Swapping side chains in an antibody against a WYL domain-containing protein

The surface this antibody Fv covered on its target, a WYL domain-containing protein from Herbaspirillum, was made of helix, strand and loop segments. It combined a hydrophobic patch of leucine, isoleucine and phenylalanine with small polar residues, a histidine and several acidic side chains.

Target sequence: MVSCYEITAESSPFTFLVWCAANDAQWFVSGVEIRHSTIGKLFPKRSLPGRYSSRPLALARGIHWCESVAYQLLEADVPEVPEEFVPPRARIIREMR

Starting antibody: VH: QVQLQESGPGLVKPSETLSLTCTVSGFSQTYRIIHWVRQAPGKGLEWLGVIGLEDDKNYNTPFTSRLTISVDTSKNQFSLKLSSVTAADTAVYYCARETGTGLYHWGQGTLVTVSS VL: EIVLTQSPDFQSVTPKEKVTITCRASQSLGKSMHWYQQKPDQSPKLLIKHTSKLLSGIPSRFSGSGSGTDFTLTINSLEAEDAATYYCQQSKKAPITFGQGTKLEIK

Predicted complex (target, then binder):
């Protein structure tokens, strides 16, 4: 079974898509995408290493990975905290059908 | 500190291809998003397109048949080619780096004149 | 395509006075609006991102507000170095578009 999640945040140009799958009772991130409001998909869908005991743990790993990539896109040599990098508590997580 | 610099010929003949390079430096990150914007003399700003990593890109509608934006990641260079130019393509051409959808880092611009 | 219409096109202003520039969008932007300053023979300079977020190094006399379709750039006490052309820009939807510009001169 594969579950897909869409993660958005106000004032962010990024939308994350995270796919979580299970194999032998272990969960993993089977895919991630980062979509930009004007470019679209920033790179080909890729899976992430790691196995987890639950779907929420795999999802959290996928979100964290996407957040660190987005932060790097926003932080390079800019002297201010990026307002567009919304804190986790401001995220909207929606399971896709 | 991030620096962007446009380079290319200042004069291009009508019907030929305008070719520009944007050299980027000062990054410690792997990822970057670069836009191209132009400004005809005495006129406003016109967005041409954007490129992310690899070949993920989007062009402004009037330019989709004539414009090519590309990147050479080994050289941190971004290229713009605009084919079949006319006098209407005379402008200062800028490359700019997006930071949170705003264009924070701009090159100094390079004037391209289309003339016989 | 989202059209941005600025008002006024041109304004001559006395130093120390308050200046208000408006930008109206043909479609709702939420807060995906940015403001730039451009002086003659210079590249545009980002002043404000996401409607109201002042960039580091930009004087506090600059502020931005609005949401949806109506946005405002305010300069509370105009200084001589603020003479420039100001542009709004939306990033809600491709293609990215700019307003036509507002030129401020100091009187």
């Amino acid at each position: 079974m594969v579950s897909c999640y869409e993660i958005t945040a106000e004032s962010s140009p990024f939308t994350f898509l995270v796919w979580c799958a299970a194999n032998d009772a272990q969960w993993f991130v089977s895919g991630v995408e980062i979509r930009h409001s004007t470019i679209g998909k920033l790179f080909p869908k890729r899976s992430l290493p790691g196995r987890y005991s639950s779907r929420p743990l795999a999802l959290a790993r996928g979100i964290h990975w996407c957040e660190s990539v987005a932060y790097q896109l926003l932080e390079a040599d800019v002297p201010e905290v990026p307002e567009e990098f919304v804190p986790p508590r401001a995220r909207i997580i929606r399971e896709m059908r | 500190q991030v620096q962007l610099q446009e380079s290319g010929p200042g004069l291009v003949k009508p019907s030929e291809t305008l070719s520009l390079t944007c050299t980027v430096s000062g990054f410690s990150q792997t990822y970057r998003i670069i836009h191209w914007v132009r400004q005809a003399p005495g006129k406003g700003l016109e967005w041409l397109g954007v490129i992310g990593l690899e070949d993920d890109k989007n062009y402004n509608t009037p330019f989709t048949s004539r414009l090519t934006i590309s990147v050479d990641t080994s050289k941190n260079q971004f290229s713009l080619k605009l084919s079949s130019v006319t006098a209407a393509d005379t402008a200062v051409y800028y490359c700019a780096r997006e930071t949170g959808t705003g264009l924070y880092h701009w090159g100094q611009g390079t004037l391209v004149t289309v003339s016989s | 395509e989202i059209v941005l219409t600025q008002s006024p096109d041109f304004q001559s202003v006395t130093p120390k006075e308050k200046v208000t520039i408006t930008c109206r969008a043909s479609q709702s932007l939420g807060k995906s609006m940015h403001w730039y300053q451009q002086k003659p023979d210079q590249s545009p300079k980002l002043l404000i991102k996401h409607t109201s977020k002042l960039l580091s190094g930009i004087p506090s006399r600059f502020s931005g507000s609005g949401s949806g379709t109506d946005f405002t750039l305010t300069i509370n006490s105009l200084e001589a170095e603020d003479a420039a052309t100001y542009y709004c820009q939306q990033s809600k939807k491709a293609p990215i578009t700019f307003g036509q510009g507002t030129k401020l001169e100091i009187k």

Every structure and outcome here was computed, and none was measured. Antibody residues carry the prefix H: or L: for the heavy or light chain, while target residues have no prefix. Numbering runs sequentially along each chain. Each candidate was built on the best design so far, called the current lead, and compared with it.

1. The first candidate carried H:T101G in CDR-H3. The starting antibody had no reliably modelled position on the target, so the threonine's contacts were unknown. Computed binding went up sharply, and this became the current lead. The glycine only grazed P13, which suggests that the benefit came from removing an obstructing side chain or letting the loop bend more freely.

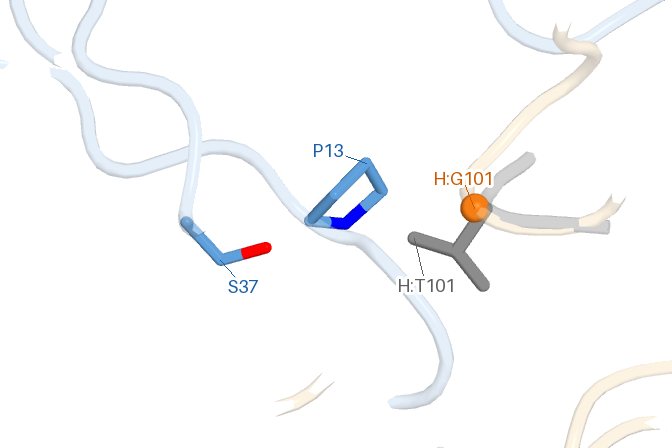
H:T101G beside target P13 and S37, with the old side chain in gray, the new one in orange and target residues in blue. In every panel, a dashed line is a polar contact in that particular model; a bond that most other predictions lack is treated as absent in the text.

2. H:T30E put a negative charge in CDR-H1, replacing a threonine with no consistent target contact. The candidate ranked worse and was dropped. The glutamate found no partner either, although H:T99 and H:Y104 gained packing against V78. These contacts did not explain the decline.

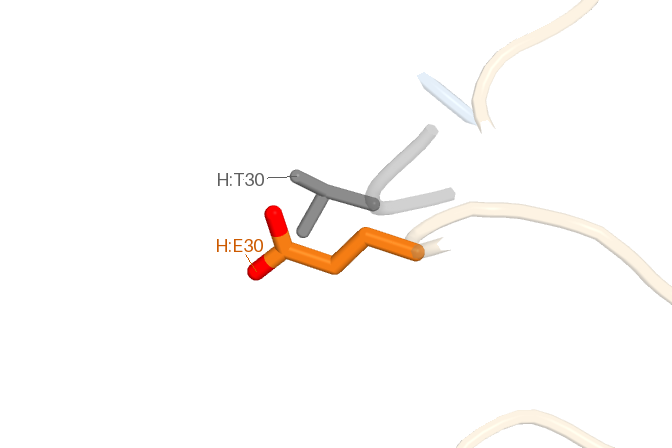
H:T30E, with no target residue near enough to be drawn.

3. In CDR-H2, H:D56A replaced an aspartate that lay at the fringe of I39, K41, L42 and F43. The swap was predicted to boost binding and was kept. Alanine settled against L42, while H:L53 moved its packing from L42 to L73. A carboxylate is costly to strip of water, so a methyl group probably suited this largely hydrophobic patch better.

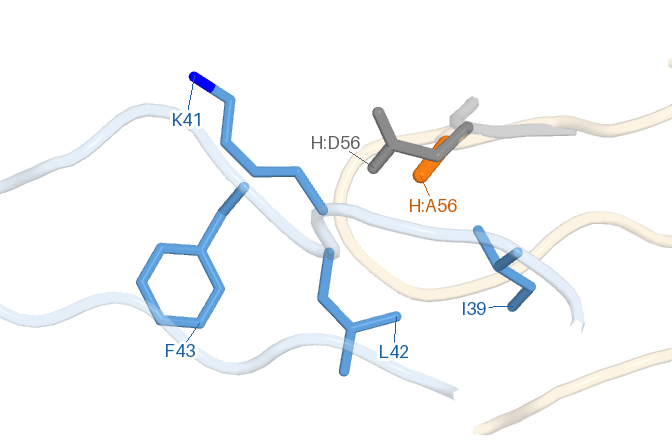
H:D56A with target I39, K41, L42 and F43.

4. H:E54N/H:G100N changed two loops at once. In CDR-H2, H:E54 had rested on F43 and formed a salt bridge with R46, while in CDR-H3, H:G100 had brushed P13 and L74. The pair came out behind and was discarded. H:N54 only skimmed L42 and F43, whereas H:N100 hydrogen-bonded to the S11 backbone and packed against L74. The antibody also shifted, and H:Y31 lost its packing with V69. Lost charge or lost glycine flexibility could have contributed, but this candidate could not separate them.

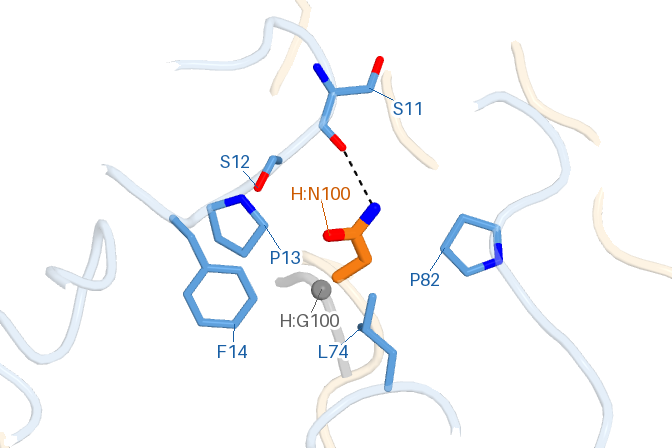
H:G100N among target S11, S12, P13, F14, L74 and P82.

5. L:I96Y placed an aromatic ring in CDR-L3, where isoleucine had leaned on T38. Computed binding went down steeply, and the current lead stayed. The tyrosine kept the T38 contact and hydrogen-bonded to H36. In addition, H:N58 gained packing with T38, and L:A94 formed a backbone-to-backbone hydrogen bond with S37. These gains gave no account of the loss, though the ring may have been too bulky for this spot.

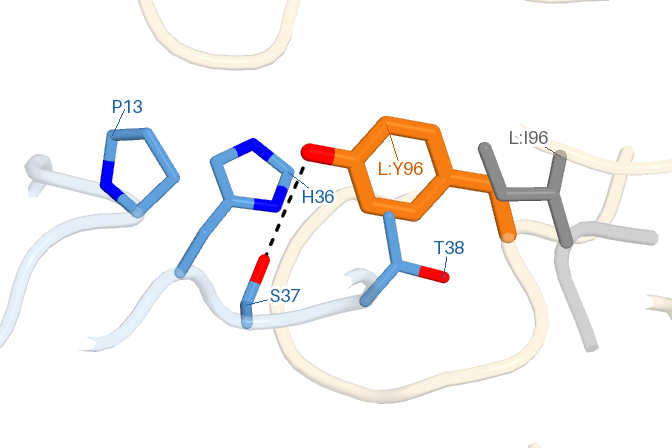
L:I96Y with target P13, H36, S37 and T38.

6. H:N58S shortened a CDR-H2 side chain that hydrogen-bonded to the backbone of T38. This swap was expected to hurt and was left out. Serine still bonded to that backbone, so the cause was unclear. Asparagine's longer reach may have allowed better geometry.

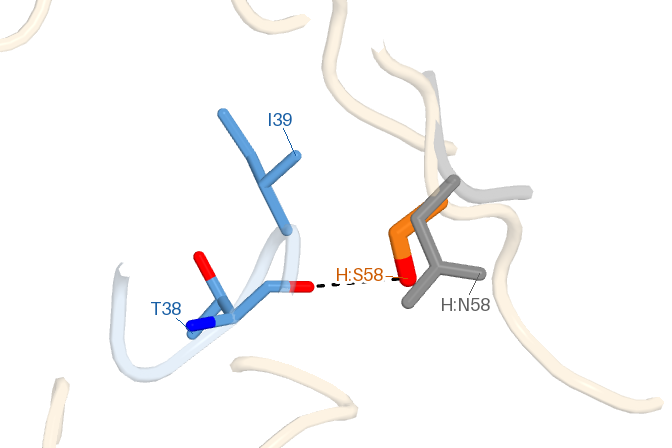
H:N58S next to target T38 and I39.

7. L:K93S removed a CDR-L3 lysine that made only glancing contact with S37 and T38. The candidate ranked about level with the current lead and was not adopted. Serine touched the same residues just as lightly, and H:Y104 picked up packing with V78. The lysine's length and charge apparently mattered little.

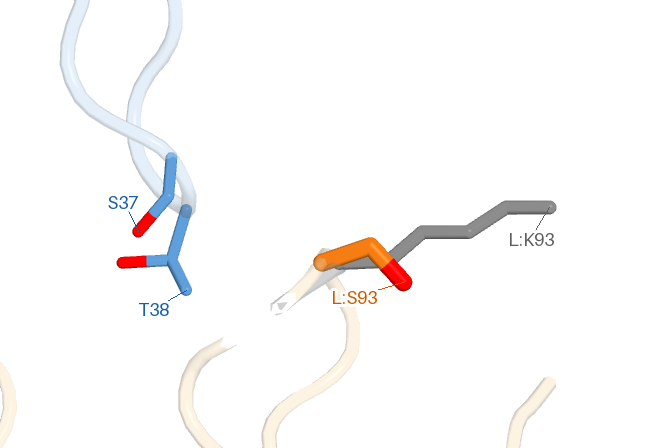
L:K93S near target S37 and T38.

8. H:R32V exchanged a CDR-H1 arginine, which just reached L73, for a short, branched residue. It ranked worse, so arginine stayed. Valine had the same faint contact, leaving the result unexplained at the interface. Branching close to the backbone might have disturbed the loop's shape.

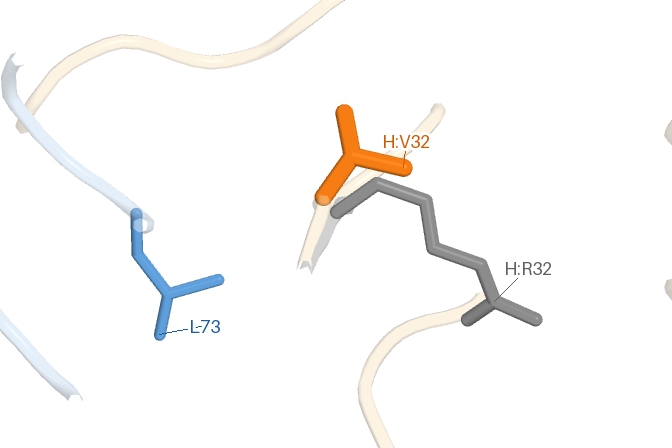
H:R32V and target L73.

9. H:G52F/L:I96V enlarged a CDR-H2 glycine that grazed I39 and trimmed the CDR-L3 isoleucine lying against T38. The pair came out ahead and became the current lead. H:F52 packed against L42, F43 and L73, and L:V96 kept the T38 contact. The antibody shifted, with H:Q29 now resting on Q72 and the H:T30 backbone hydrogen-bonding to it. H:Y31 traded its packing with Q72 and L73 for F43, and H:L53 left L73. Covering the hydrophobic patch with a ring was a plausible source of the gain, but neither swap was tested alone.

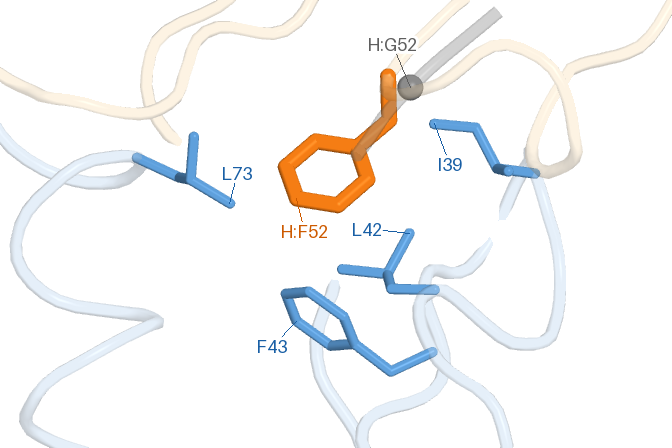
H:G52F with target I39, L42, F43 and L73.

10. H:E54N was now tried by itself, in a lead where the glutamate no longer had a stable target contact. It was predicted to diminish binding and was rejected. Asparagine hydrogen-bonded to the L42 backbone, but the antibody moved, separating H:Q29 and H:T30 from Q72 and H:Y31 from F43. There was no R46 salt bridge to lose this time. Both candidates containing H:N54 shifted and lost CDR-H1 contacts, hinting that this position influenced how the antibody sat.

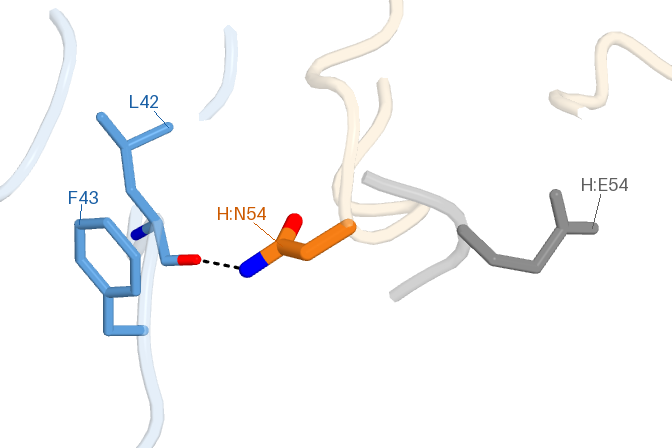
H:E54N near target L42 and F43, with the previous antibody overlaid on the new pose.

11. H:G26E/H:R32Y altered two CDR-H1 residues, a glycine lightly touching D77 and the arginine lightly touching L73. Computed binding was essentially unchanged, and neither swap was carried forward. H:E26 had no lasting contact, H:Y32 brushed L73, and L:K49 gained a salt bridge with E75. Arginine thus seemed replaceable despite the result with valine, although the two swaps could have offset each other.

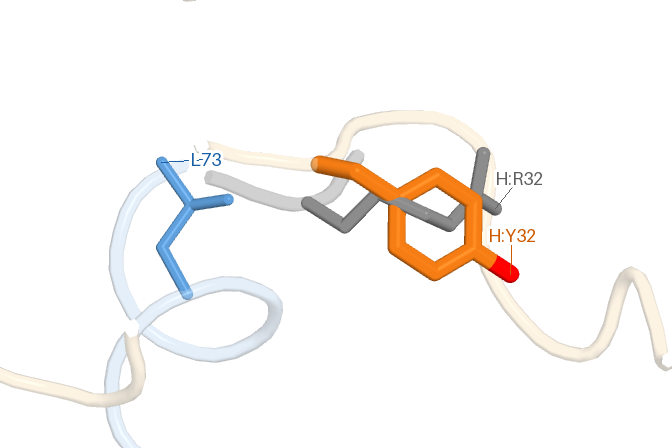
H:R32Y and target L73.

12. L:S56T added a methyl group to a CDR-L2 serine that did not regularly meet the target. The prediction came out about even, and serine stayed. Threonine made no steady contact either, as might be expected of a conservative change at the edge of the site.

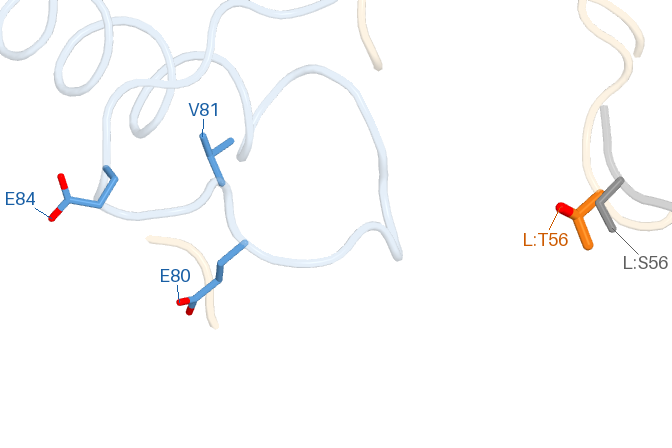
L:S56T with target E80, V81 and E84.

13. H:E98L replaced a CDR-H3 glutamate that both hydrogen-bonded to H36 and lay against it. The candidate ranked far worse and was set aside. Leucine preserved the packing but could not make the bond. The antibody shifted, and H:Q29, H:T30 and H:Y31 lost their holds on Q72. New packing of H:F52 and H:N58 against I39, and a hydrogen bond from L:H50 to E84, did not compensate. The likely lesson was that H36 needed a polar partner.

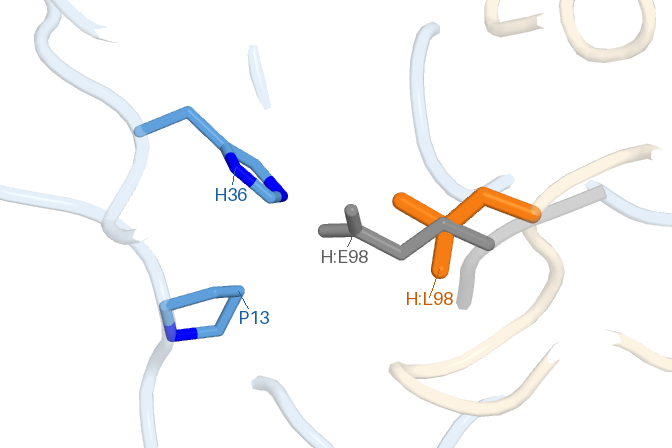
H:E98L beside target P13 and H36.

14. H:E98N put a shorter, neutral amide in place of the same glutamate, the hydrogen-bonding and packing partner of H36. It came out far behind the current lead, which kept its glutamate. Asparagine scarcely reached H36, and the same CDR-H1 contacts with Q72 disappeared, although H:Y31 gained packing with L73 and L:K49 a salt bridge with E80. Together with the leucine result, this suggested that neither bulk nor polarity alone was enough. Glutamate's reach and its charged hydrogen-bond acceptor probably worked together.

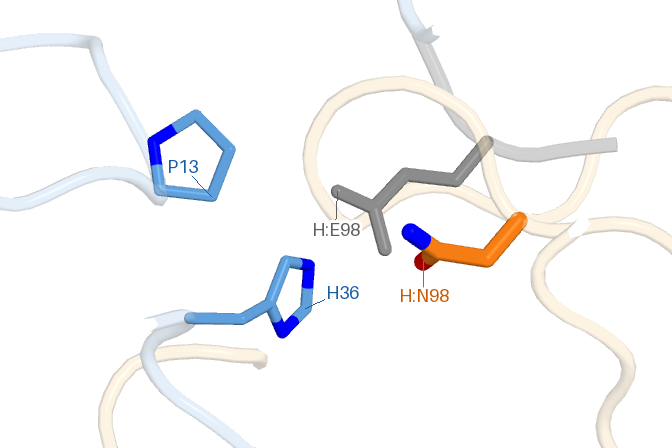
H:E98N beside target P13 and H36.

15. H:V50I lengthened a CDR-H2 valine that sat against I39. The swap was expected neither to help nor to hurt, and valine was retained. Isoleucine packed against the same residue, so there seemed to be room for an extra carbon but no reward for it.

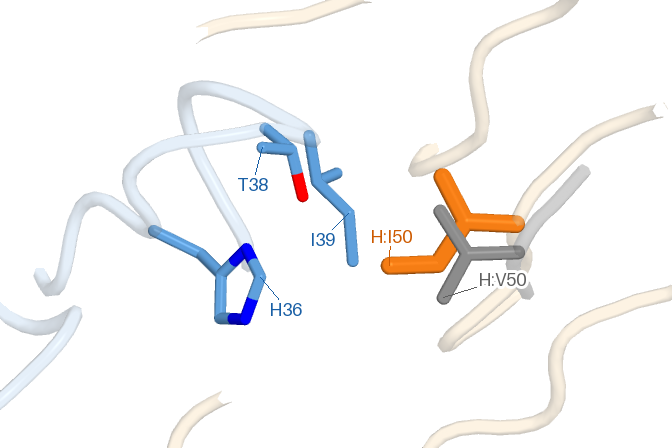
H:V50I with target H36, T38 and I39.

16. L:L55K introduced a positive charge in CDR-L2, where leucine had grazed E84. Computed binding held about steady, and the swap was not kept. Despite the opposite charges, lysine formed no stable contact with E84. Elsewhere, H:H105 gained a hydrogen bond to D77, while H:I33 lost packing with F14, H:E98 lost packing with H36, and H:R97 lost its bond to the Q72 backbone. A flexible lysine at the rim may simply have remained in water.

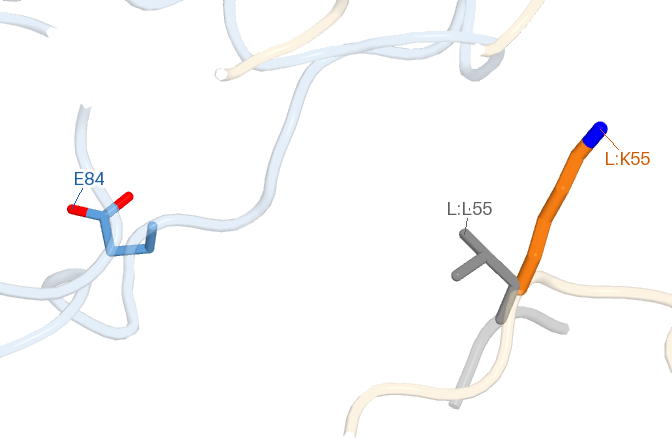
L:L55K and target E84.

The best design overall was candidate 9, which carried H:G52F/H:D56A/H:T101G/L:I96V. It ranked far better than the starting antibody, and its interface was predicted with confidence.

Final antibody: VH: QVQLQESGPGLVKPSETLSLTCTVSGFSQTYRIIHWVRQAPGKGLEWLGVIFLEDAKNYNTPFTSRLTISVDTSKNQFSLKLSSVTAADTAVYYCARETGGGLYHWGQGTLVTVSS VL: EIVLTQSPDFQSVTPKEKVTITCRASQSLGKSMHWYQQKPDQSPKLLIKHTSKLLSGIPSRFSGSGSGTDFTLTINSLEAEDAATYYCQQSKKAPVTFGQGTKLEIK

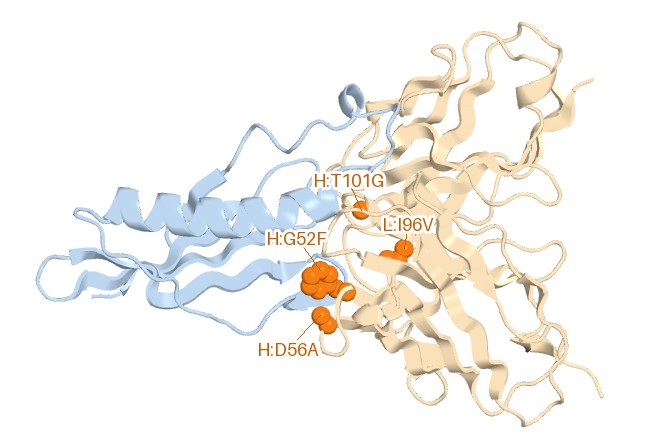
The whole final complex, with the target in pale blue, the antibody in pale orange and the side chains that differ from the start as orange spheres.

Against this target, the predictions favored nonpolar cover for the patch formed by I39, L42, F43 and L73. In the final model, that came from the rings of H:Y31 and H:F52 and the aliphatic side chains of H:I33, H:V50, H:L53 and H:A56. Alanine was preferred to aspartate at H:56, while phenylalanine at H:52 was favored in combination with valine at L:96.

In CDR-H3, the strongest preferences were for glycine at H:101, near P13, and glutamate at H:98, hydrogen-bonded to H36. Around T38, the predictions favored asparagine at H:58 and a modest aliphatic residue at L:96. Hydrogen bonds involving backbone supported the rest of the modelled interface, linking CDR-H1 to Q72, H:R97 to Q72 and E75, H:G100 to L73, L:H50 to S11 and L:S91 to S37.

The predictions argued most strongly against leucine or asparagine at H:98 and tyrosine at L:96. They also disfavored H:T30E, H:R32V, H:E54N and H:N58S, while swaps at the light chain's periphery made little difference. Several candidates gained hydrogen bonds and still ranked worse, so the predictions favored preserving the fit around H36 and Q72 over simply adding contacts.